Replacing residues in an antibody against a DUF6922 protein

The starting design is an antibody Fv that sits across a largely helical face of a DUF6922 domain-containing protein from Chloroflexota. Every structure and binding effect here is a model's prediction, and none is an experimental finding.

Target sequence, possibly one domain of the protein: MDTHLPESAYKYFWDINPAELDVAAHPRYVIERLLEYGDFPELRWLFARFSREEIVGALKRSRTLTLRSANFWSQIFDVSHRQVKCLSKRFQQTQNRIWQR

Starting design: VH: EVQLQESGPSLVKPSQTLSLTCSVTGDSITSQHYSWIRKFPGNKLEYMGYINFRGRIHYHPSLKSRISITRDTSKNQHYLQLSSVTTEDTATYYCANIHSGYWGEGTLVTVSA VL: DIVLTQSPATLSVTPGDSVSLSCRASQSVLFFFHWYQQKSHESPRLLIKYATRRESGIPSRFSGSGSGTDFTLSINSVETEDFGMYFCQQMADYPLTFGGGTKLEIK

Modelled complex:
């Protein structure tokens, strides 16, 4: 089971040294980043490395996915918007206040 | 409702550059991935390339030396340019959403002297 | 490249028959797989998205099954408007690829 990112994904992890990231220790961070920014090759790796349950769980709990990405992946996984934190009305209202400051 | 419409010349001479526009209404082109696809005589479909909602572009390797895909987010349009065309580039050209599976009506482009 | 092989190339049937169309991928495409219908002089029409999910507005006689490398489109009781070309597509890896198509025609 891979413990390191594929090199093609490194460009999406600008805030760390991606060669040193332990994927097993930070699954939610890796999943969220690749759902937001990954192209087909990185997404294929993501879906091979993590279970559907792990990926959907990260989608549902995410506080950092954009609305567009959360909506897109909810359609892909056939997950109700009500189950996805980023798509809830309450979360969006809170984020709007924070970012508008 | 999202609608895609291809436009451009229907006849292009060999060695010229084919230029097409995909106009999108009903959604922002920054919300989805878009692709250019062509259908040859004989019903063969070929992916040409795509542009993701962040503007990142990928080309089919066989076309990489002569294809360009660009966009203008203020006009909500994608553009295809294919240089050095031959009669083998005669096809119906489509723009499409990759994941939603919505396609434009297509435009037939004939490459003929 | 991931090669998609559709079979049969042509399928001749009488309205009312039930049919299955096959698409095989040379490598796993997981569920990143669509089925399209294309009639003469029309754009491709999405039938089944992500291997098994029927698109809104598509008649229930259409269904998709399979995952990974082996995919099937089933049409229960073919109607006259169903004749035309059927294509599979994968979007699991670059370049994106299409199958060669199955022509569904009247016997």
């Amino acid at each position: 089971m891979d413990t390191h990112l594929p090199e093609s994904a490194y460009k999406y992890f600008w805030d760390i040294n991606p060669a040193e990231l332990d994927v097993a220790a930070h699954p939610r961070y890796v999943i969220e980043r690749l759902l937001e920014y990954g192209d087909f090759p990185e997404l294929r790796w993501l879906f091979a490395r993590f279970s559907r349950e792990e990926i959907v769980g990260a989608l549902k709990r995410s506080r950092t996915l954009t609305l567009r990405s959360a909506n897109f992946w909810s359609q892909i996984f056939d997950v109700s918007h009500r189950q996805v934190k980023c798509l809830s009305k309450r979360f969006q209202q809170t984020q709007n206040r924070i970012w508008q400051r | 409702e999202v609608q895609l419409q291809e436009s451009g010349p229907s006849l292009v001479k060999p060695s010229q550059t084919l230029s097409l526009t995909c106009s999108v209404t009903g959604d922002s082109i920054t919300s989805q991935h878009y692709s250019w696809i062509r259908k040859f005589p004989g019903n063969k479909l070929e992916y040409m390339g795509y542009i993701n909602f962040r503007g990142r572009i990928h080309y089919h390797p066989s076309l990489k030396s002569r294809i360009s895909i660009t966009r203008d987010t203020s006009k909500n349009q994608h553009y295809l340019q294919l240089s050095s065309v031959t009669t083998e580039d005669t096809a119906t050209y489509y723009c499409a959403n990759i994941h939603s599976g919505y396609w434009g009506e297509g435009t037939l482009v004939t490459v003929s002297a | 490249d991931i090669v998609l092989t559709q079979s049969p190339a042509t399928l001749s049937v009488t309205p009312g028959d039930s049919v299955s169309l096959s698409c095989r991928a040379s490598q796993s495409v997981l569920f990143f797989f669509h089925w399209y219908q294309q009639k003469s002089h029309e754009s491709p029409r999405l039938l089944i998205k992500y291997a098994t999910r029927r698109e809104s507005g598509i008649p229930s006689r259409f269904s998709g099954s399979g995952s990974g490398t082996d995919f099937t489109l089933s049409i229960n009781s073919v109607e006259t408007e169903d004749f035309g070309m059927y294509f599979c597509q994968q979007m699991a890896d670059y370049p994106l690829t299409f199958g060669g198509g199955t022509k569904l025609e009247i016997k």

Numbering runs sequentially along each chain, without an antibody scheme. Binder residues are marked heavy or light, and the rest are the target's.

Heavy CDR2 meets a polar patch around E36, Y37 and D39, while heavy CDR3 lies against F40, F72 and I76. Light CDR1 covers F47, light CDR2 reaches I76 and D78, and light CDR3 closes around F40. Each candidate is made from the working design, the best so far, and compared with it.

1. What happens with heavy R54->F, light F31->M and light Y50->I? Heavy R54 lies against Y37 and hydrogen bonds to the backbone of E36 and Y37, light F31 touches F47, and light Y50 touches I76. The candidate scores far below the starting design. It cannot be placed reliably on the target, so its contacts explain nothing, though phenylalanine cannot supply arginine's hydrogen bonds.

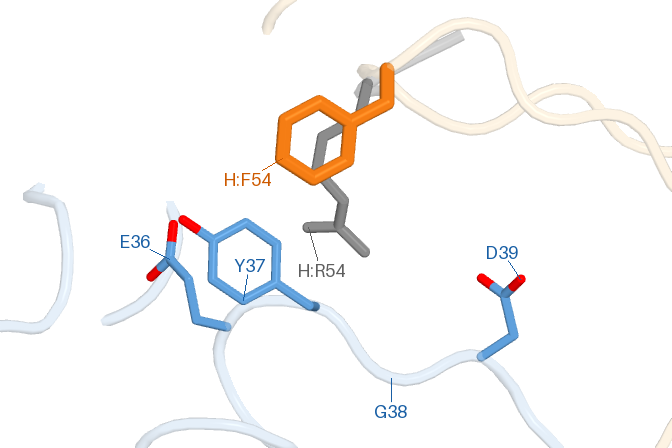
Heavy R54->F, overlaid on the earlier pose near E36, Y37 and D39, with the old side chain gray, the new one orange and target residues blue. Here and below, any dashes link polar atoms that lie close in one sampled model; only those that persist from model to model count as bonds in the text.

2. How do heavy T30->R and light R53->P fare? Heavy T30 makes a backbone hydrogen bond to R68, while light R53 bonds to the backbone of Q75 and I76 and rests against D78. The pair is predicted to bind more weakly. The new arginine only grazes R68, which may repel it, and the proline, with no hydrogen to donate, loses touch with the target.

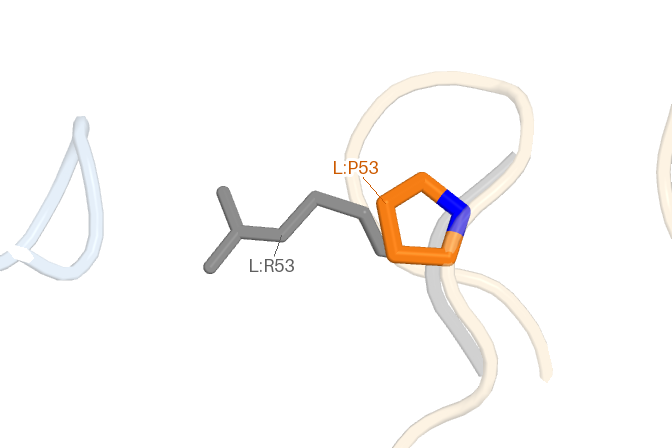
Light R53->P, with the old binder overlaid on the new pose and no target residue near enough to draw.

3. What about heavy T30->W, heavy I98->Y and light F31->Y? Heavy T30 bonds to R68, heavy I98 has no regular partner, and light F31 touches F47. This combination is inferior by the score. Tryptophan lies against R68 in place of the hydrogen bond, while the heavy and light tyrosines merely brush F40 and F47, respectively. The added bulk seems to buy little close contact.

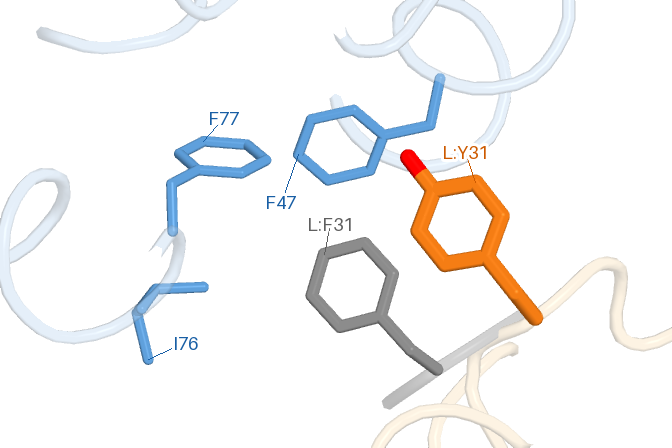
Light F31->Y beside F47, I76 and F77.

4. Where do heavy S31->L, heavy Y50->F and light F31->V lead? Heavy S31 makes no lasting contact, heavy Y50 bonds to D39 and touches F40, and light F31 meets F47. Together they are expected to hurt. Leucine reaches R68, but valine falls short of F47. Phenylalanine keeps F40 yet lacks the hydroxyl that bonded to D39, a plausible part of the cost.

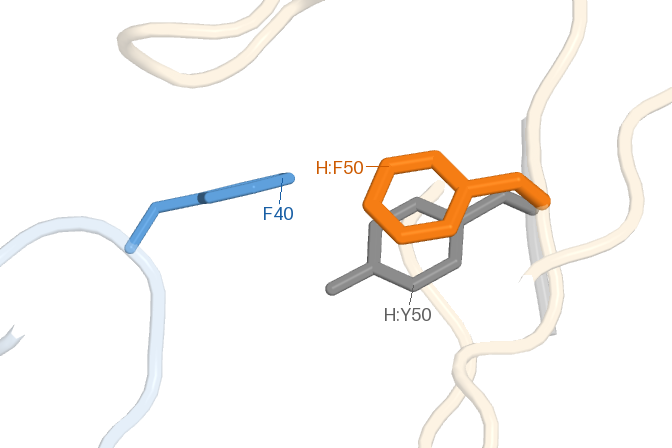
Heavy Y50->F near F40, with the old binder overlaid on the new pose.

5. What comes of light R53->N and light D93->T? Light R53 engages Q75, I76 and D78, whereas light D93 only skims F40, P41 and R44. The result is expected to be a weaker binder. Asparagine appears too short to stand in for arginine, and threonine just grazes R44. Across the interface, heavy Y50 and heavy R56 lose hydrogen bonds to D39 and Y12, and heavy H99 leaves F72, suggesting a shifted fit.

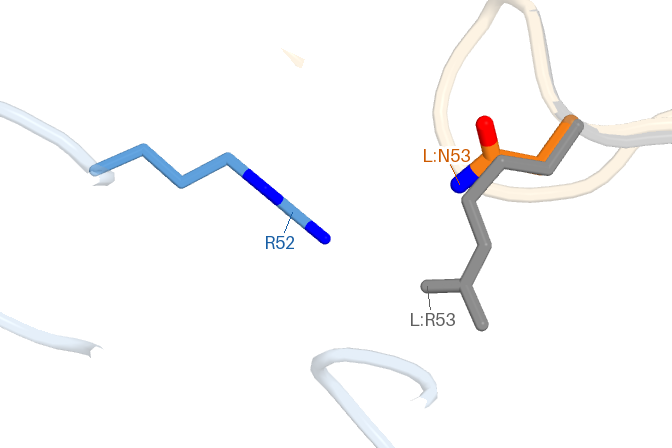
Light R53->N near the target's R52, with the old binder overlaid on the new pose.

6. How does the design respond to heavy H58->D, light F31->G and light Y94->P? Heavy H58 hydrogen bonds to D39, light F31 touches F47, and light Y94 spans D39, F40 and P41. The candidate scores below the working design. Aspartate and glycine make no lasting contact, and proline keeps only F40. Heavy R56 gains a bond to the Y37 backbone, but an acid near D39 is probably unwelcome.

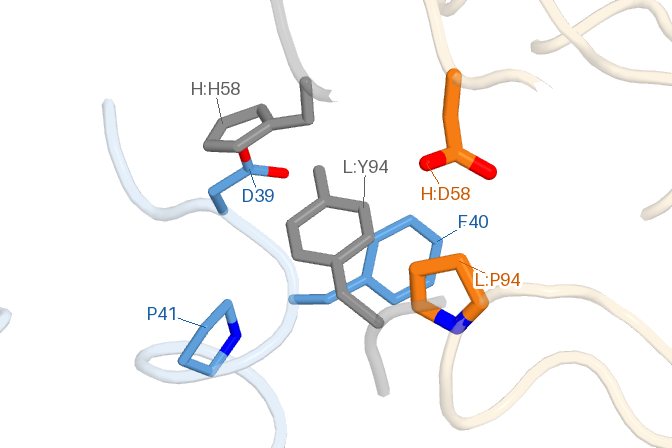
Light Y94->P and heavy H58->D around D39, F40 and P41.

7. What do heavy F53->M and heavy S100->L do? Heavy F53 just brushes S69, and heavy S100 has no regular partner. The pair is predicted to bind more tightly and becomes the working design. Methionine settles against R68 and F72, and leucine against Q75 and I76, so both plausibly fill unused space along this helix. Heavy R54 also gains a salt bridge with E36, though it now lies near the like-charged R68.

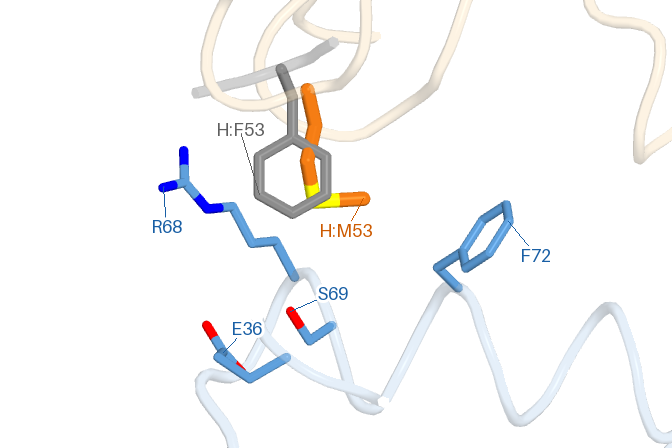
Heavy F53->M among E36, R68, S69 and F72.

8. What follows from heavy R54->E and light F31->L? Heavy R54 now pairs with E36 by charge, bonds to its backbone and touches Y37, close to R68. Light F31 still meets F47. The candidate is far inferior by the score. Glutamate hardly reaches E36 or Y37, and leucine loses F47, although light R53 picks up F77. Turning a salt bridge into two neighboring acids is a likely liability.

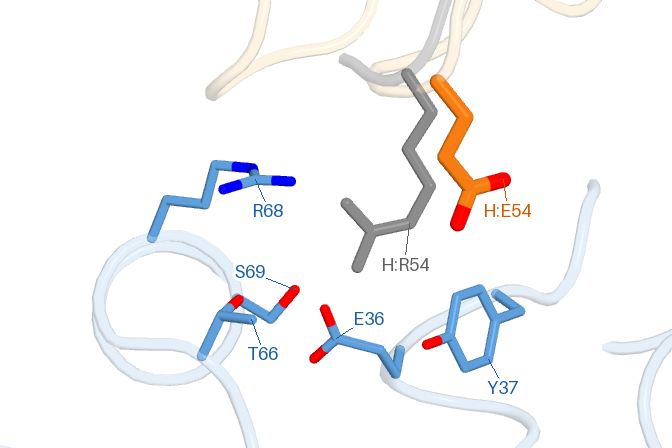
Heavy R54->E near E36, Y37 and R68.

9. How do light Y50->S and light M91->I compare? The tyrosine rests on I76 and the methionine on F40. These replacements are expected to hurt. Serine loses contact, isoleucine only skims F40, and heavy H99 comes away from I76. Light K49 and light R53 both form salt bridges with D78, but these apparently cannot repay the lost hydrophobic cover.

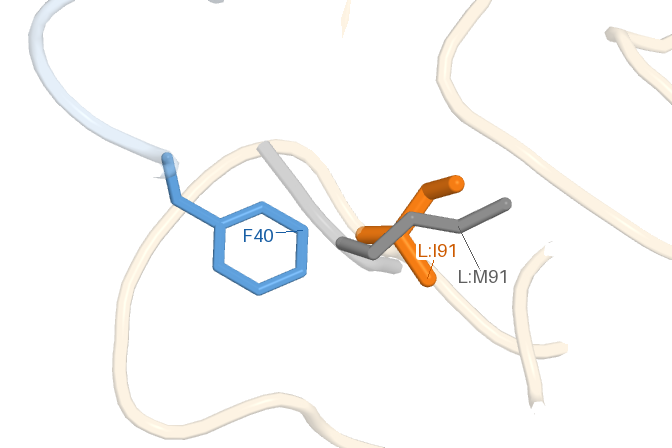
Light M91->I beside F40.

10. What is the effect of heavy N52->M and heavy R54->K? Heavy N52 hydrogen bonds to D39, and heavy R54 holds E36 and Y37. The candidate is expected to be a weaker binder. Methionine only grazes G38 and D39, and heavy L100 loses I76. Lysine keeps the E36 salt bridge but neither the backbone bond nor the Y37 contact, hinting that arginine's broad, flat tip offers more than charge.

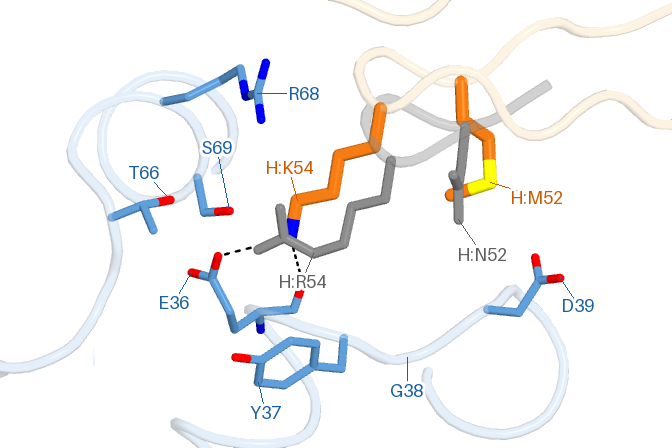
Heavy R54->K and heavy N52->M near E36, Y37, G38 and D39.

11. What happens with light F32->L and light L96->R? Light F32 lies against F47, and light L96 against F40. The pair scores far below the working design. No dependable binding pose emerges, so there are no new contacts to read. One possibility is that arginine forces a charge into the hydrophobic pocket around F40.

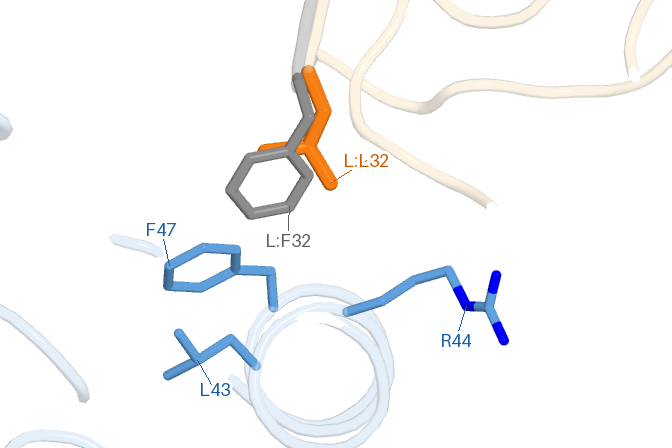
Light F32->L near L43, R44 and F47.

12. Where do light Y50->D and light R53->I take the design? Light Y50 touches I76, and light R53 bonds to the I76 backbone while sitting near the like-charged R52. Binding is predicted to be weaker. Aspartate, a poor match for a greasy side chain, scarcely meets I76, and isoleucine has no partner. Light L30 and light F32 gain contact with R44, while light Q27 loses its bond to it.

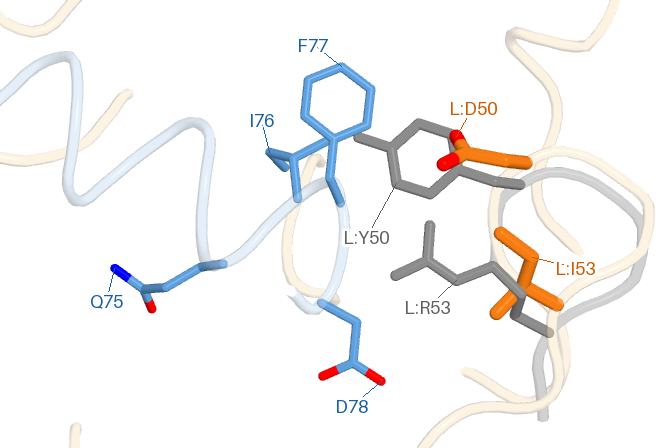
Light R53->I and light Y50->D near Q75, I76, F77 and D78.

13. What about heavy H33->W, heavy H99->F and light Y94->T? Heavy H33 touches F72, heavy H99 meets F40, F72 and I76, and light Y94 spans D39, F40 and P41. This candidate is predicted to bind much more tightly, and all three replacements carry forward. Tryptophan stretches across D39, F40, L43 and F72, phenylalanine keeps its histidine's partners, and threonine retains only F40. Larger, less polar rings probably suit this hydrophobic center, though no single replacement can take the credit. Elsewhere, light F31 adds R52 and F77, while heavy L100 loses I76 and heavy Q32 loses a bond to Q75.

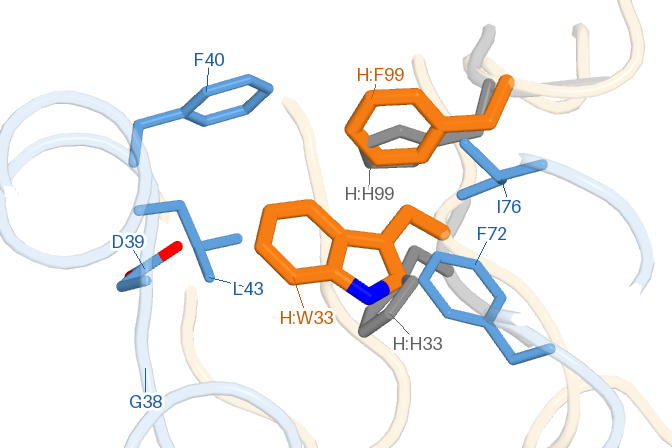
Heavy H99->F and heavy H33->W among D39, F40, L43, F72 and I76.

14. How do heavy L100->V, light L30->V and light L96->I fare? The leucines touch Q75, F47 and F40, in that order. The candidate scores about level with the working design, which stays in place. Heavy V100 just brushes Q75 and light V30 loses contact, but isoleucine holds F40 and heavy Q32 regains its Q75 bond. The shortened side chains may matter little, or the changes may cancel.

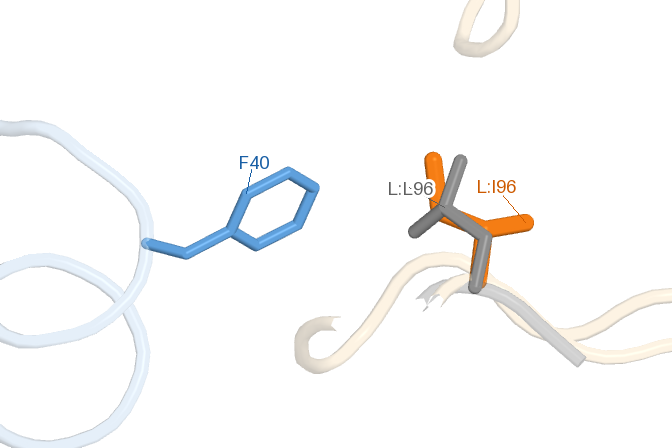
Light L96->I beside F40.

15. What comes of heavy Q32->A and light F31->Y? Heavy Q32 touches F72, and light F31 meets F47, R52 and F77. Predicted binding is essentially unchanged, and neither replacement is kept. Alanine still reaches F72, so that contact seems not to need glutamine's length. Tyrosine keeps only F77, heavy L100 recovers I76, and heavy R54 lies less closely against E36.

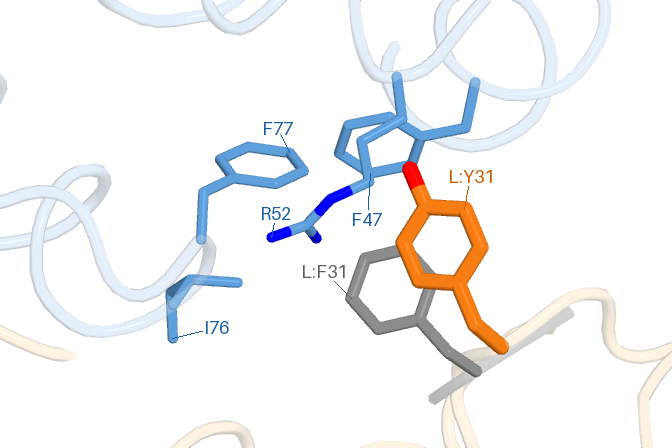
Light F31->Y among F47, R52, I76 and F77.

16. What do heavy T30->A and heavy M53->W do? Heavy T30 now only skims R68, while heavy M53 rests on R68 and F72. The pair is inferior by the score. Alanine makes a backbone bond to R68, and tryptophan adds S69 to methionine's partners. However, heavy R54 loosens against E36 and nears R68, and light F31 loses R52. The large ring may crowd its neighbors, but the contacts give no clear answer.

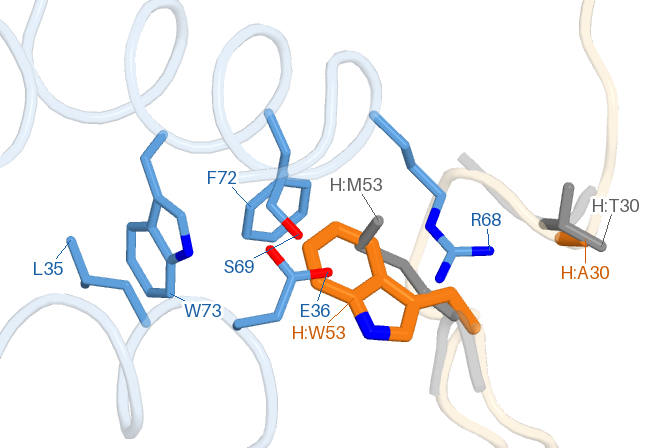
Heavy M53->W and heavy T30->A near E36, R68, S69 and F72.

17. How does the design respond to light F31->Y and light A92->I? Light F31 touches F47, R52 and F77, and light A92 just reaches F40 and R44. The candidate is expected to be a stronger binder and becomes the working design. Tyrosine again keeps only F77, while isoleucine lies along R44. Heavy L100 regains I76, and light L30 adds A48. Since the same tyrosine appears in the level result of candidate 15, isoleucine against arginine's nonpolar stem is the likelier contributor, though it is never tested alone.

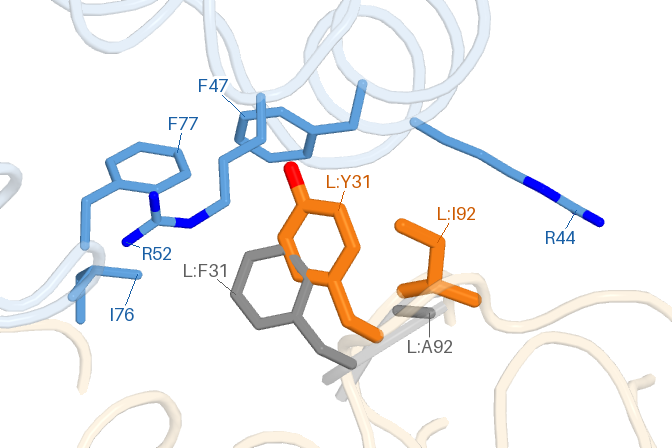
Light F31->Y and light A92->I near R44, F47, R52 and F77.

18. What follows from light F32->D, light Y50->F and light I92->L? These residues touch F47, I76 and R44, respectively. The candidate scores below the working design. Each replacement keeps its partner, but aspartate now sets a charge against the F47 ring, probably a poor exchange. Light Q27 loses its R44 bond and light Y31 loses F77, while heavy I98 gains F40 and light K49 pairs with D78.

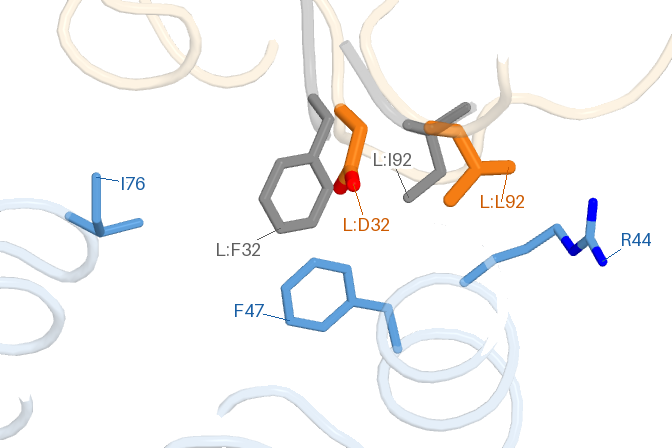
Light I92->L and light F32->D near R44, F47 and I76.

The best design is candidate 17, which scores far above the start and has a confidently modelled interface. It carries heavy H33->W, F53->M, H99->F and S100->L, with light F31->Y, A92->I and Y94->T.

Final design: VH: EVQLQESGPSLVKPSQTLSLTCSVTGDSITSQWYSWIRKFPGNKLEYMGYINMRGRIHYHPSLKSRISITRDTSKNQHYLQLSSVTTEDTATYYCANIFLGYWGEGTLVTVSA VL: DIVLTQSPATLSVTPGDSVSLSCRASQSVLYFFHWYQQKSHESPRLLIKYATRRESGIPSRFSGSGSGTDFTLSINSVETEDFGMYFCQQMIDTPLTFGGGTKLEIK

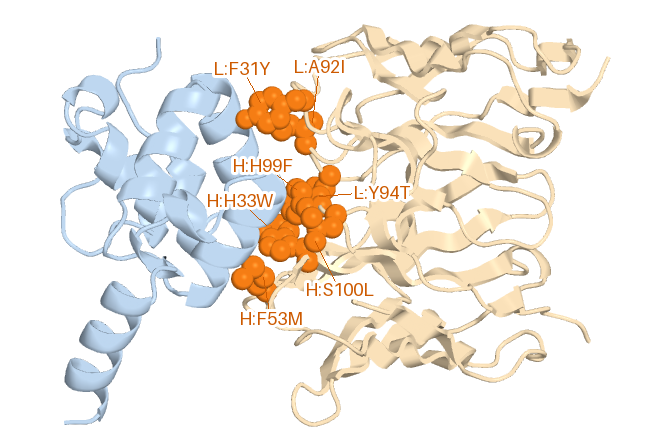
The final complex, with the target pale blue, the binder pale orange and side chains that differ from the start shown as orange spheres.

What does this target want from a binder? Because replacements come in groups, each position's role is an inference, but the predictions favor a hydrophobic center. Aromatic heavy W33 and F99 cover the surface formed by F40, L43, F72 and I76, helped by nonpolar light M91 and L96 at F40. Around them, flexible heavy M53 meets R68 and F72, heavy L100 meets Q75 and I76, and light I92 meets R44. Rings at light 31, 32 and 50 suit F77, F47 and I76.

At the rim, the predictions favor hydrogen bond donors and matched charges: heavy R54 for E36 and Y37, heavy Y50 and R56 for D39, and light R53 for the backbone of Q75 and I76. They argue against acids facing E36 or D39, charges beside F40, F47 or I76, and giving up the arginine at heavy 54 or light 53.